# Shaping a minibinder against a bacterial acyltransferase

How can a helical binder grip a loop that offers exposed backbone and little hydrophobic bulk, flanked by positive charges and aromatic rings? This site on a bacterial phospholipid:diacylglycerol acyltransferase protein poses that problem to a 94-residue minibinder.

Target sequence: MPISKSTNWGRKEKMITYTESLRGVSHYSLDGFCEGWQQPLTPLQLRSILKHSTYRILAMDTEHTRIVGIITALSDKIHWAFIPYLEVIPAYQKQGIGKRLMELMIEKTKGIVCIDLTCDTEMQAFYEQFGMVASHGMILRRYMDEK

Starting binder: DEEEEIDKIEDAIYDLIEEKLKEAKKKGKKPGIIKKQAKPIFKFINKEIRKIKNAKELRKLLEKVEGMDVKEIMELVAENAPEEKKEEYKELIN

This is the structural model for those sequences.
Amino acid sequence: MPISKSTNWGRKEKMITYTESLRGVSHYSLDGFCEGWQQPLTPLQLRSILKHSTYRILAMDTEHTRIVGIITALSDKIHWAFIPYLEVIPAYQKQGIGKRLMELMIEKTKGIVCIDLTCDTEMQAFYEQFGMVASHGMILRRYMDEK
Amino acid sequence: DEEEEIDKIEDAIYDLIEEKLKEAKKKGKKPGIIKKQAKPIFKFINKEIRKIKNAKELRKLLEKVEGMDVKEIMELVAENAPEEKKEEYKELIN
């Protein structure tokens, strides 16, 4: 705010880059994800999930050296892939990052016959823009049986 | 292979830093200070790791960190911090 009279033309715009690499990604790099989930993952658990997923793509705010979005896929690399995680932290939502992560994952899984996921009803339109269609599934969520 | 070795060395660096933070806590440092040190230390280390392209140089970083205590690491972090963060990080050194 100290530049009260300058135009916005000189400001450096926020830059989001995308990487498949976990180089230099610690559990502290993953702070802010899974907040508000009924069964939140710890940063250590999330890091392990990223390492062991068949595919992963991270969105990085390069100015702040911060991971702001993740997507993963589990796959046999031939017939099926499932996308269980797509998350963009709240401050970065509605900026096209989630769409870009999906686009990159669809390209990454090119050649795999089936790409599936589950989502809430309000998210169906988001996924339909990538050519996905609503279908039926069976889910078991072990945390829903806990009291 | 070298990619697998790099992964193991990076995990070793992270484990080592966590051990050093745990030892500082045992020596009576306030837990609030330790918690405030951890995030900037890991942010700095991650930045250093990303600059390194091979396992040999990454092992040199592991050896350097192994020879430092948390105070020394935090001093290095503060020296290399963005200007707006330097005073905040300097207050975390002790």
């Amino acid at each position: 705010m100290p530049i009260s009279k300058s135009t916005n033309w000189g400001r450096k715009e926020k830059m989001i880059t995308y990487t498949e690499s976990l180089r230099g990604v610690s559990h502290y790099s993953l702070d802010g994800f899974c907040e508000g989930w009924q069964q939140p993952l710890t940063p250590l658990q999330l890091r392990s999930i990223l390492k062991h997923s068949t595919y992963r793509i991270l969105a990085m705010d390069t100015e702040h050296t911060r991971i702001v979005g993740i997507i993963t896929a589990l796959s046999d690399k031939i017939h099926w892939a499932f996308i269980p995680y797509l998350e963009v932290i709240p401050a970065y939502q509605k900026q096209g990052i989630g769409k870009r992560l999906m686009e990159l994952m669809i390209e990454k899984t090119k050649g795999i016959v089936c790409i599936d996921l589950t989502c809430d009803t309000e998210m169906q339109a988001f996924y339909e823009q990538f050519g996905m269609v609503a279908s039926h599934g069976m889910i078991l969520r072990r945390y829903m049986d806990e009291k | 292979d070298e990619e697998e070795e790099i992964d193991k060395i990076e995990d070793a660096i992270y484990d080592l830093i966590e051990e050093k933070l745990k030892e500082a806590k045992k020596k009576g440092k306030k837990p609030g200070i330790i918690k405030k040190q951890a995030k900037p230390i890991f942010k700095f280390i991650n930045k250093e790791i990303r600059k390194i392209k091979n396992a040999k140089e990454l092992r040199k970083l592991l050896e350097k960190v192994e020879g430092m205590d948390v105070k020394e690491i935090m001093e290095l972090v503060a020296e290399n911090a963005p200007e707006e963060k330097k005073e905040e990080y300097k207050e975390l050194i002790n």

All structures and binding outcomes here are computer predictions, not measurements. Each round is compared with the parent sequence, the best design up to that point.

## Round 1: A38T and P40A

Problem: What do A38T and P40A do in the binder's second helix?

Solution: The modelled interface improves, and both are kept. Thr38 packs against target Tyr28 as alanine did, while position 40 makes no lasting contact. Binder Glu18 gains packing and a hydrogen bond with Tyr28, but Lys39 loses target Asp31 and Phe42 loses target His27. Removing proline may steady the helix, though neither change is tested alone.

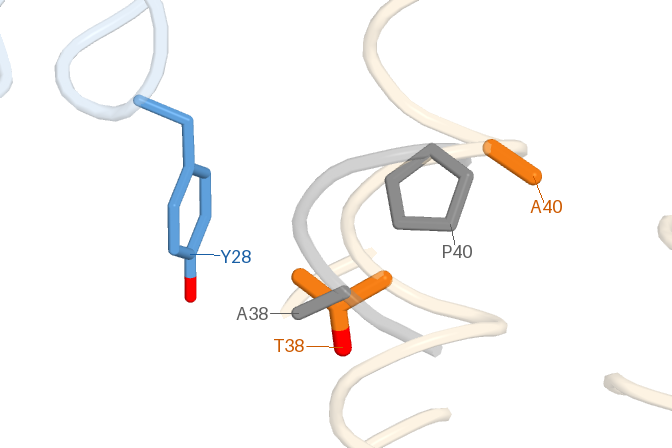
A38T and P40A with target Tyr28, showing old side chains in gray, new ones in orange and target residues in blue. Here and below, any dashes link polar atoms that lie close in one sampled model; the description keeps to bonds found in a majority of the models.

## Round 2: I6M

Problem: How does I6M, in the first helix, fare?

Solution: It is computed to be favorable and is carried forward. Methionine, like isoleucine, packs against target Arg23. That arginine trades hydrogen bonds to the binder's backbone for salt bridges with Glu3 and Asp7, and Asp7 leaves target Lys51. Flexible methionine may let the arginine settle among these acids.

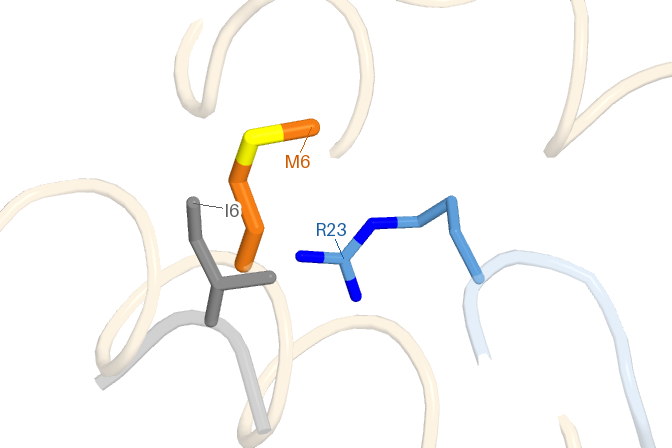
I6M beside target Arg23.

## Round 3: D11E and F42V

Problem: What follows from combining D11E and F42V?

Solution: The variant ranks far worse and cannot be placed reliably on the target. In the parent sequence, Asp11 pairs with target Arg47 and Lys51, and Phe42 covers target Ser26 and Tyr28. A longer acid, a missing ring or both could be responsible.

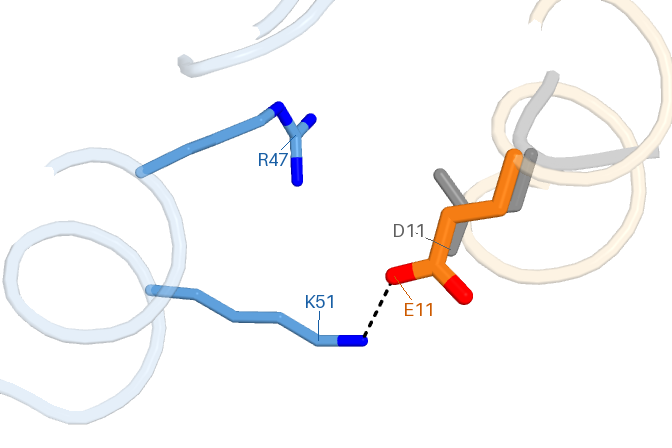
D11E with target Arg47 and Lys51.

## Round 4: R50I

Problem: What is the effect of R50I in the second helix?

Solution: The calculation disfavors it. Arg50 hydrogen-bonds to the backbone of target Gly24 and packs against Gly24 and Met60. Isoleucine only grazes this area, probably because it lacks arginine's reach and side-chain hydrogen-bond donors.

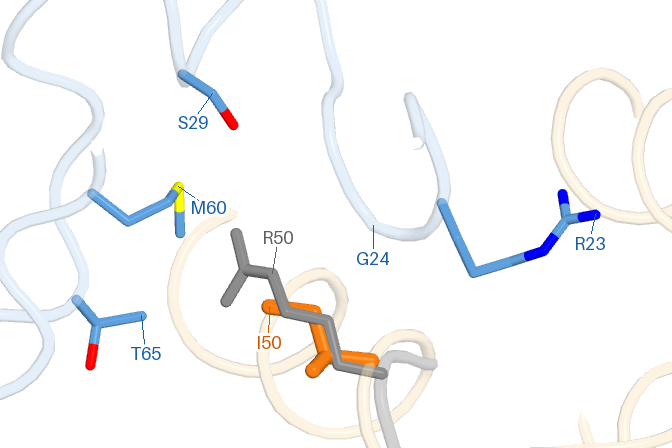
R50I near target Arg23, Gly24 and Met60.

## Round 5: F42L and I49M

Problem: How do the hydrophobic swaps F42L and I49M compare with the parent sequence?

Solution: They are predicted to weaken binding greatly, leaving no dependable binding geometry. Phe42 had rested on target Ser26 and Tyr28, and Ile49 on target Arg23 and Gly24. Shape may matter beyond hydrophobicity, but the two effects cannot be separated.

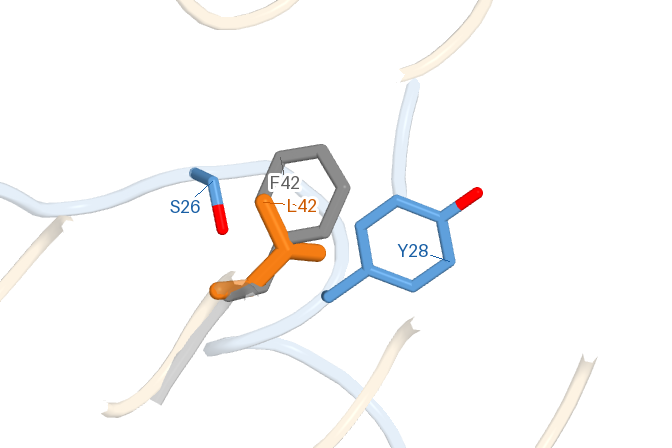
F42L with target Ser26 and Tyr28, the variant overlaid on the earlier design's pose.

## Round 6: E18D

Problem: What does shortening an acid with E18D do?

Solution: The ranking is essentially unchanged, so Glu18 stays. Aspartate keeps the hydrogen bond to target Tyr28 and adds one to His27, but gives up packing on Tyr28. Binder Phe42 regains His27. The gains and loss appear to cancel.

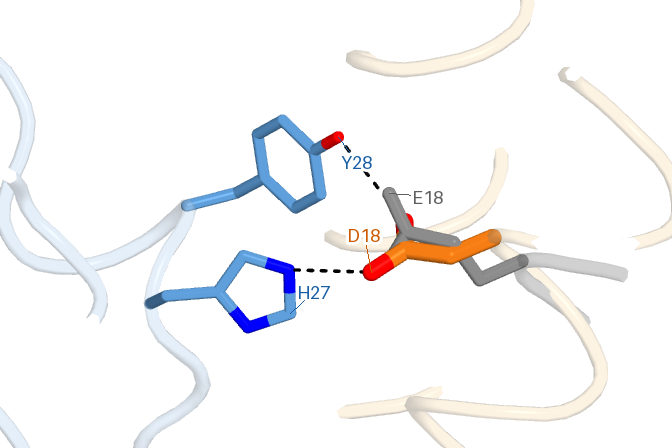
E18D with target His27 and Tyr28.

## Round 7: M6N

Problem: Where does M6N leave the design?

Solution: The modelled interface deteriorates sharply, and the binder's placement becomes uncertain. Methionine and isoleucine both pack against target Arg23, so short, polar asparagine probably lacks the nonpolar surface that suits arginine's hydrocarbon stem.

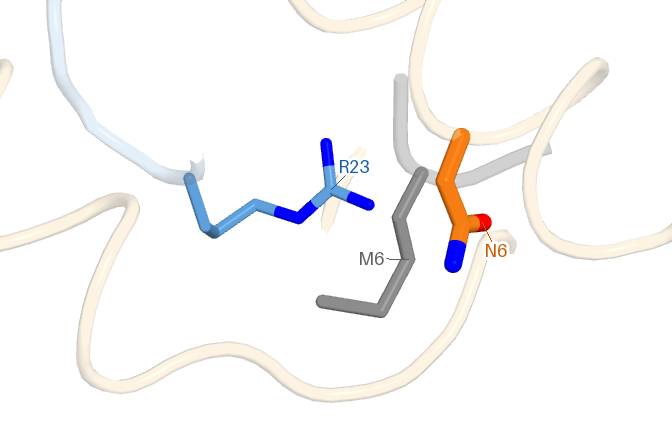
M6N beside target Arg23.

## Round 8: E10Y and T38V

Problem: What happens with E10Y in the first helix and T38V in the second?

Solution: The pair is strongly disfavored and yields no trustworthy complex. Glu10 had packed and formed a salt bridge with target Arg23 while hydrogen-bonding to the Gly24 backbone; Thr38 had touched target Tyr28. Bulky tyrosine may crowd the loop, though valine could share the blame.

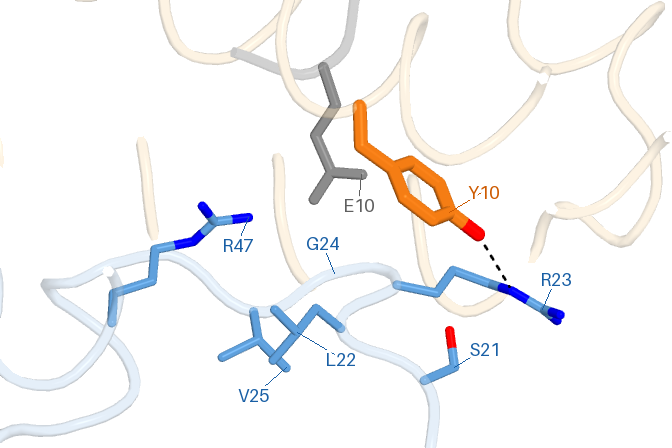
E10Y facing the target loop around Arg23 and Gly24, with Arg47.

## Round 9: Y14S

Problem: How does the first helix respond to Y14S?

Solution: The design ranks worse. Tyr14 packs against target Val25 and Ser26 and hydrogen-bonds to the Val25 backbone, whereas serine makes no lasting contact. Binder Met6, Asp11 and Phe42 also lose contacts, suggesting that tyrosine helps seat the wider interface.

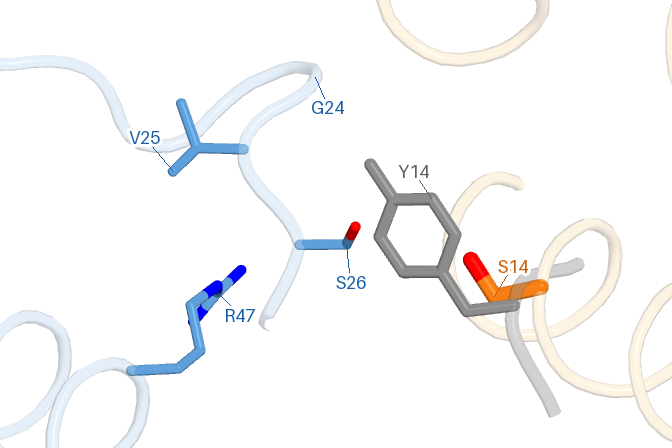
Y14S near target Gly24, Val25, Ser26 and Arg47.

## Round 10: L58M and A78L

Problem: What do L58M and A78L do in the third and fourth helices?

Solution: The calculation is largely indifferent, and neither is kept. Met58 reaches target Arg23, which leucine did not, while position 78 still has no steady target contact. An added contact need not bring a predicted gain.

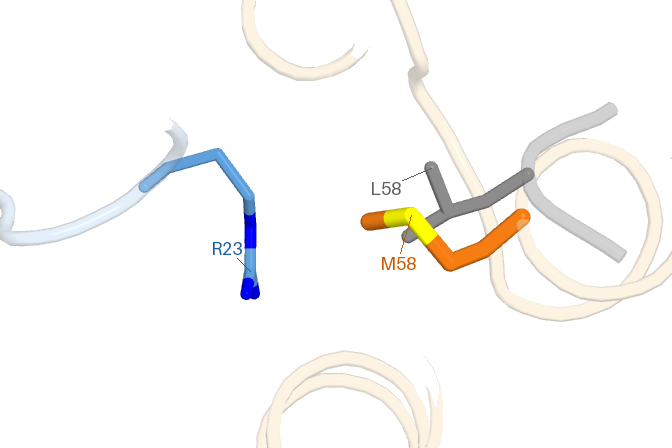
L58M beside target Arg23.

## Round 11: I17L and E18D

Problem: How does I17L fare together with E18D?

Solution: The pair is predicted to strengthen binding and enters the parent sequence. Asp18 again hydrogen-bonds to target His27 and Tyr28; binder Phe42 regains His27, and Arg50 leaves target Met60. Since E18D alone was neutral, Leu17 seems to make the difference, perhaps together with Asp18. Position 17 has no steady target contact, so the effect may come through helix stability or internal packing.

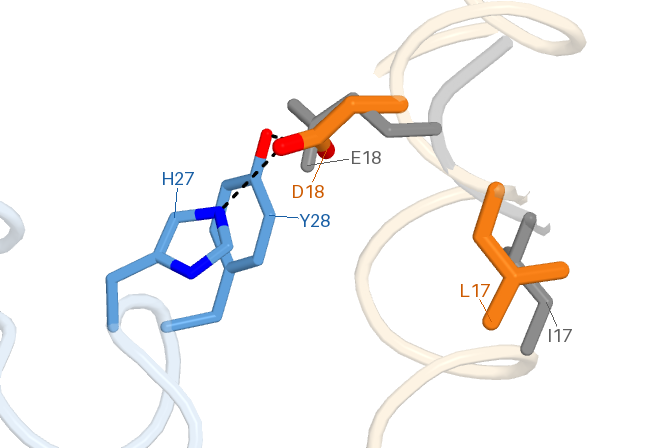
I17L and E18D with target His27 and Tyr28.

## Round 12: Y14F and D18E

Problem: What comes of Y14F with D18E?

Solution: The combination is computed to be highly unfavorable. Phe14 retains target Val25 and Ser26 but loses tyrosine's packing on Arg47. Glu18 still hydrogen-bonds to target His27 and Tyr28, while binder Phe42 loses His27. The missing hydroxyl is a suspect, since either acid served earlier, but these small shifts hardly explain so large a drop.

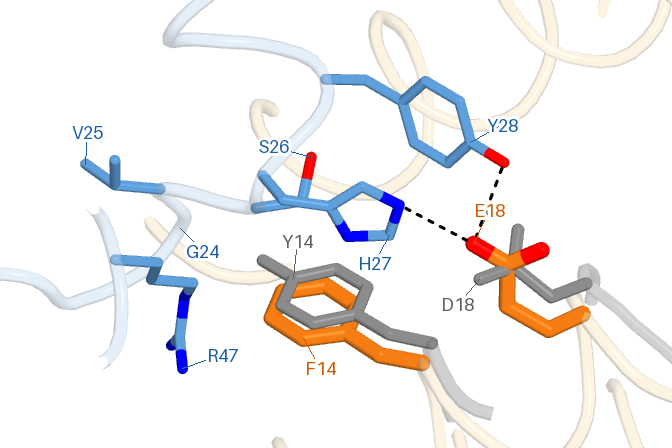
Y14F and D18E along target Gly24 to Tyr28, with Arg47.

## Round 13: D11E and Y14R

Problem: What is the result of pairing D11E with Y14R?

Solution: The modelled interface deteriorates markedly. Glu11 loses aspartate's salt bridges to target Arg47 and Lys51. Arg14 keeps only Ser26 of tyrosine's target packing partners and brings positive charge close to Arg47. Lost attraction and added repulsion plausibly combine.

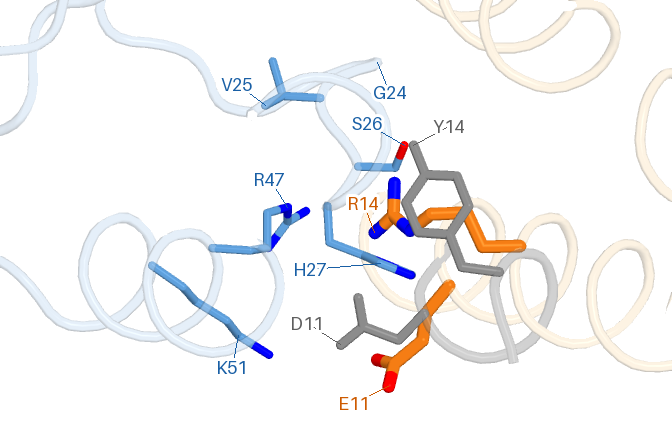
Y14R and D11E near target Ser26, Arg47 and Lys51.

## Round 14: D7K

Problem: What does the charge reversal D7K do?

Solution: It ranks far worse, with no reliable placement on the target. Asp7 forms a salt bridge with target Arg23, so lysine presumably turns attraction into repulsion.

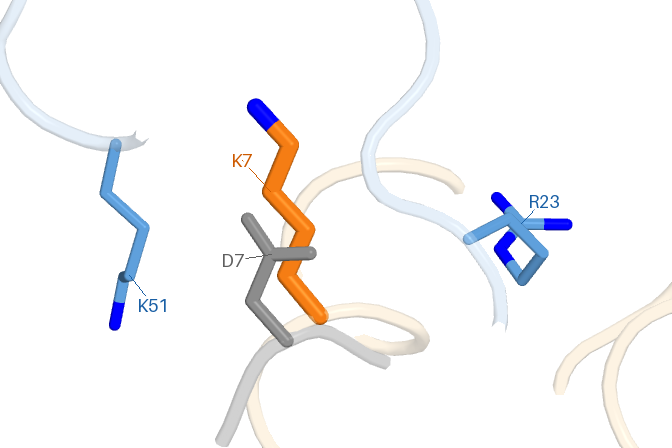
D7K with target Arg23 and Lys51.

## Round 15: E10K

Problem: How does E10K, a helical turn further along, fare?

Solution: The calculation strongly disfavors it and finds no convincing arrangement. Lysine would face the like charge of target Arg23, and its amine cannot accept a backbone hydrogen bond from Gly24 as a carboxylate can.

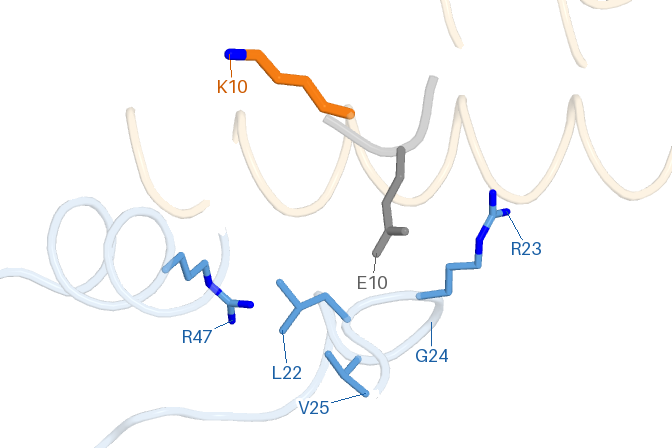
E10K facing target Leu22 to Val25, with Arg47.

## Round 16: T38A

Problem: What happens when T38A restores the starting residue?

Solution: The change is favored and joins the parent sequence. Alanine still packs against target Tyr28, although binder Asp18 loses its hydrogen bond to that residue. The contacts do not explain the gain; alanine's preference for helices might. In hindsight, round 1 may have owed more to P40A.

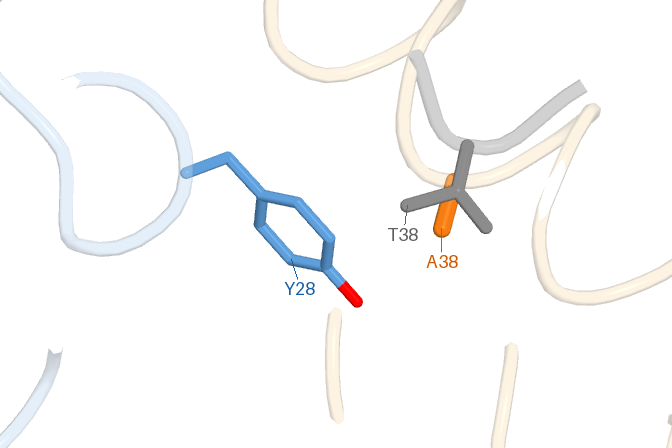
T38A beside target Tyr28.

## Round 17: E10N and N46D

Problem: What follows from moving a negative charge with E10N and N46D?

Solution: The design ranks about level, and the parent sequence stands. Asn10 loses the salt bridge to target Arg23 but keeps the packing and the Gly24 backbone bond. Asp46 retains asparagine's hydrogen bonds to target Ser26 and Ser29 and adds one to the Ser26 backbone. Binder Tyr14 gains bonds to the loop backbone, while contacts with target Arg47 are lost. New hydrogen bonds may offset the lost charge pairing.

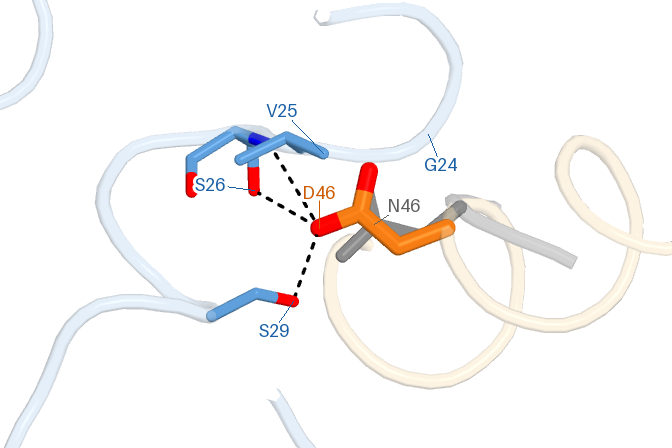
N46D with target Gly24, Val25, Ser26 and Ser29.

## Round 18: D7L and E10R

Problem: How do D7L and E10R perform together?

Solution: They are predicted to weaken binding severely, and the complex becomes ill-defined. Both original acids paired with target Arg23. Leucine cannot do so, and arginine probably repels it, echoing the lysine result at position 10.

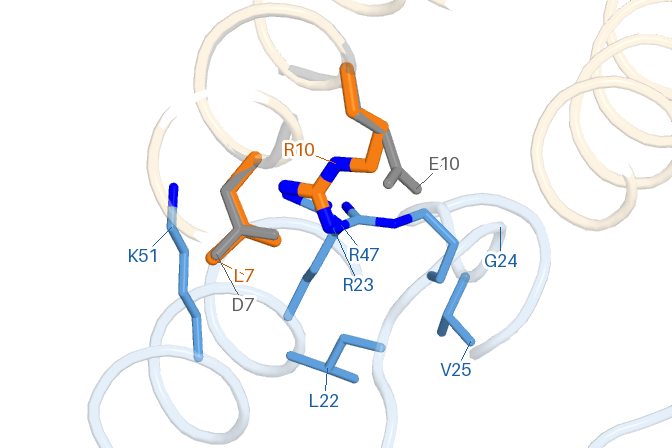
D7L and E10R near target Arg23, Gly24, Arg47 and Lys51, the variant overlaid on the earlier design's pose.

## The final design

The best design comes from round 16 and carries I6M, I17L, E18D and P40A. It ranks far better than the start, with a confidently modelled interface.

Final binder: DEEEEMDKIEDAIYDLLDEKLKEAKKKGKKPGIIKKQAKAIFKFINKEIRKIKNAKELRKLLEKVEGMDVKEIMELVAENAPEEKKEEYKELIN

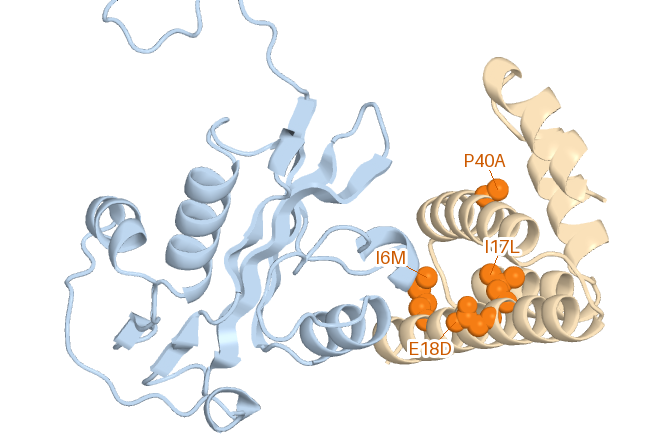
The final complex, with the target in pale blue, the binder in pale orange and side chains that differ from the start as orange spheres.

## What this target wants from a binder

The predictions favor surrounding target Arg23 with binder acids at positions 3, 7 and 10 and nonpolar packing from Met6 and Ile49. Asn10 is tolerated alongside Asp46. Binder Asp11 pairs with target Arg47 and Lys51, while Tyr14 spans Val25, Ser26 and Arg47.

Along the target loop, the favored binder offers hydrogen bonds from Arg50 to the Gly24 backbone and from Asn46 to Ser26 and Ser29. Its Phe42 ring and small Ala38 meet target Tyr28, and Asp18 meets target His27. Leu17 and Ala40 may help indirectly.

The calculations argue against positive charge at binder positions 7 and 10, a short polar residue at 6, isoleucine at 50 and replacing Tyr14. Lengthening Asp11 or shrinking Phe42 also looks risky, though each is tested only alongside other changes.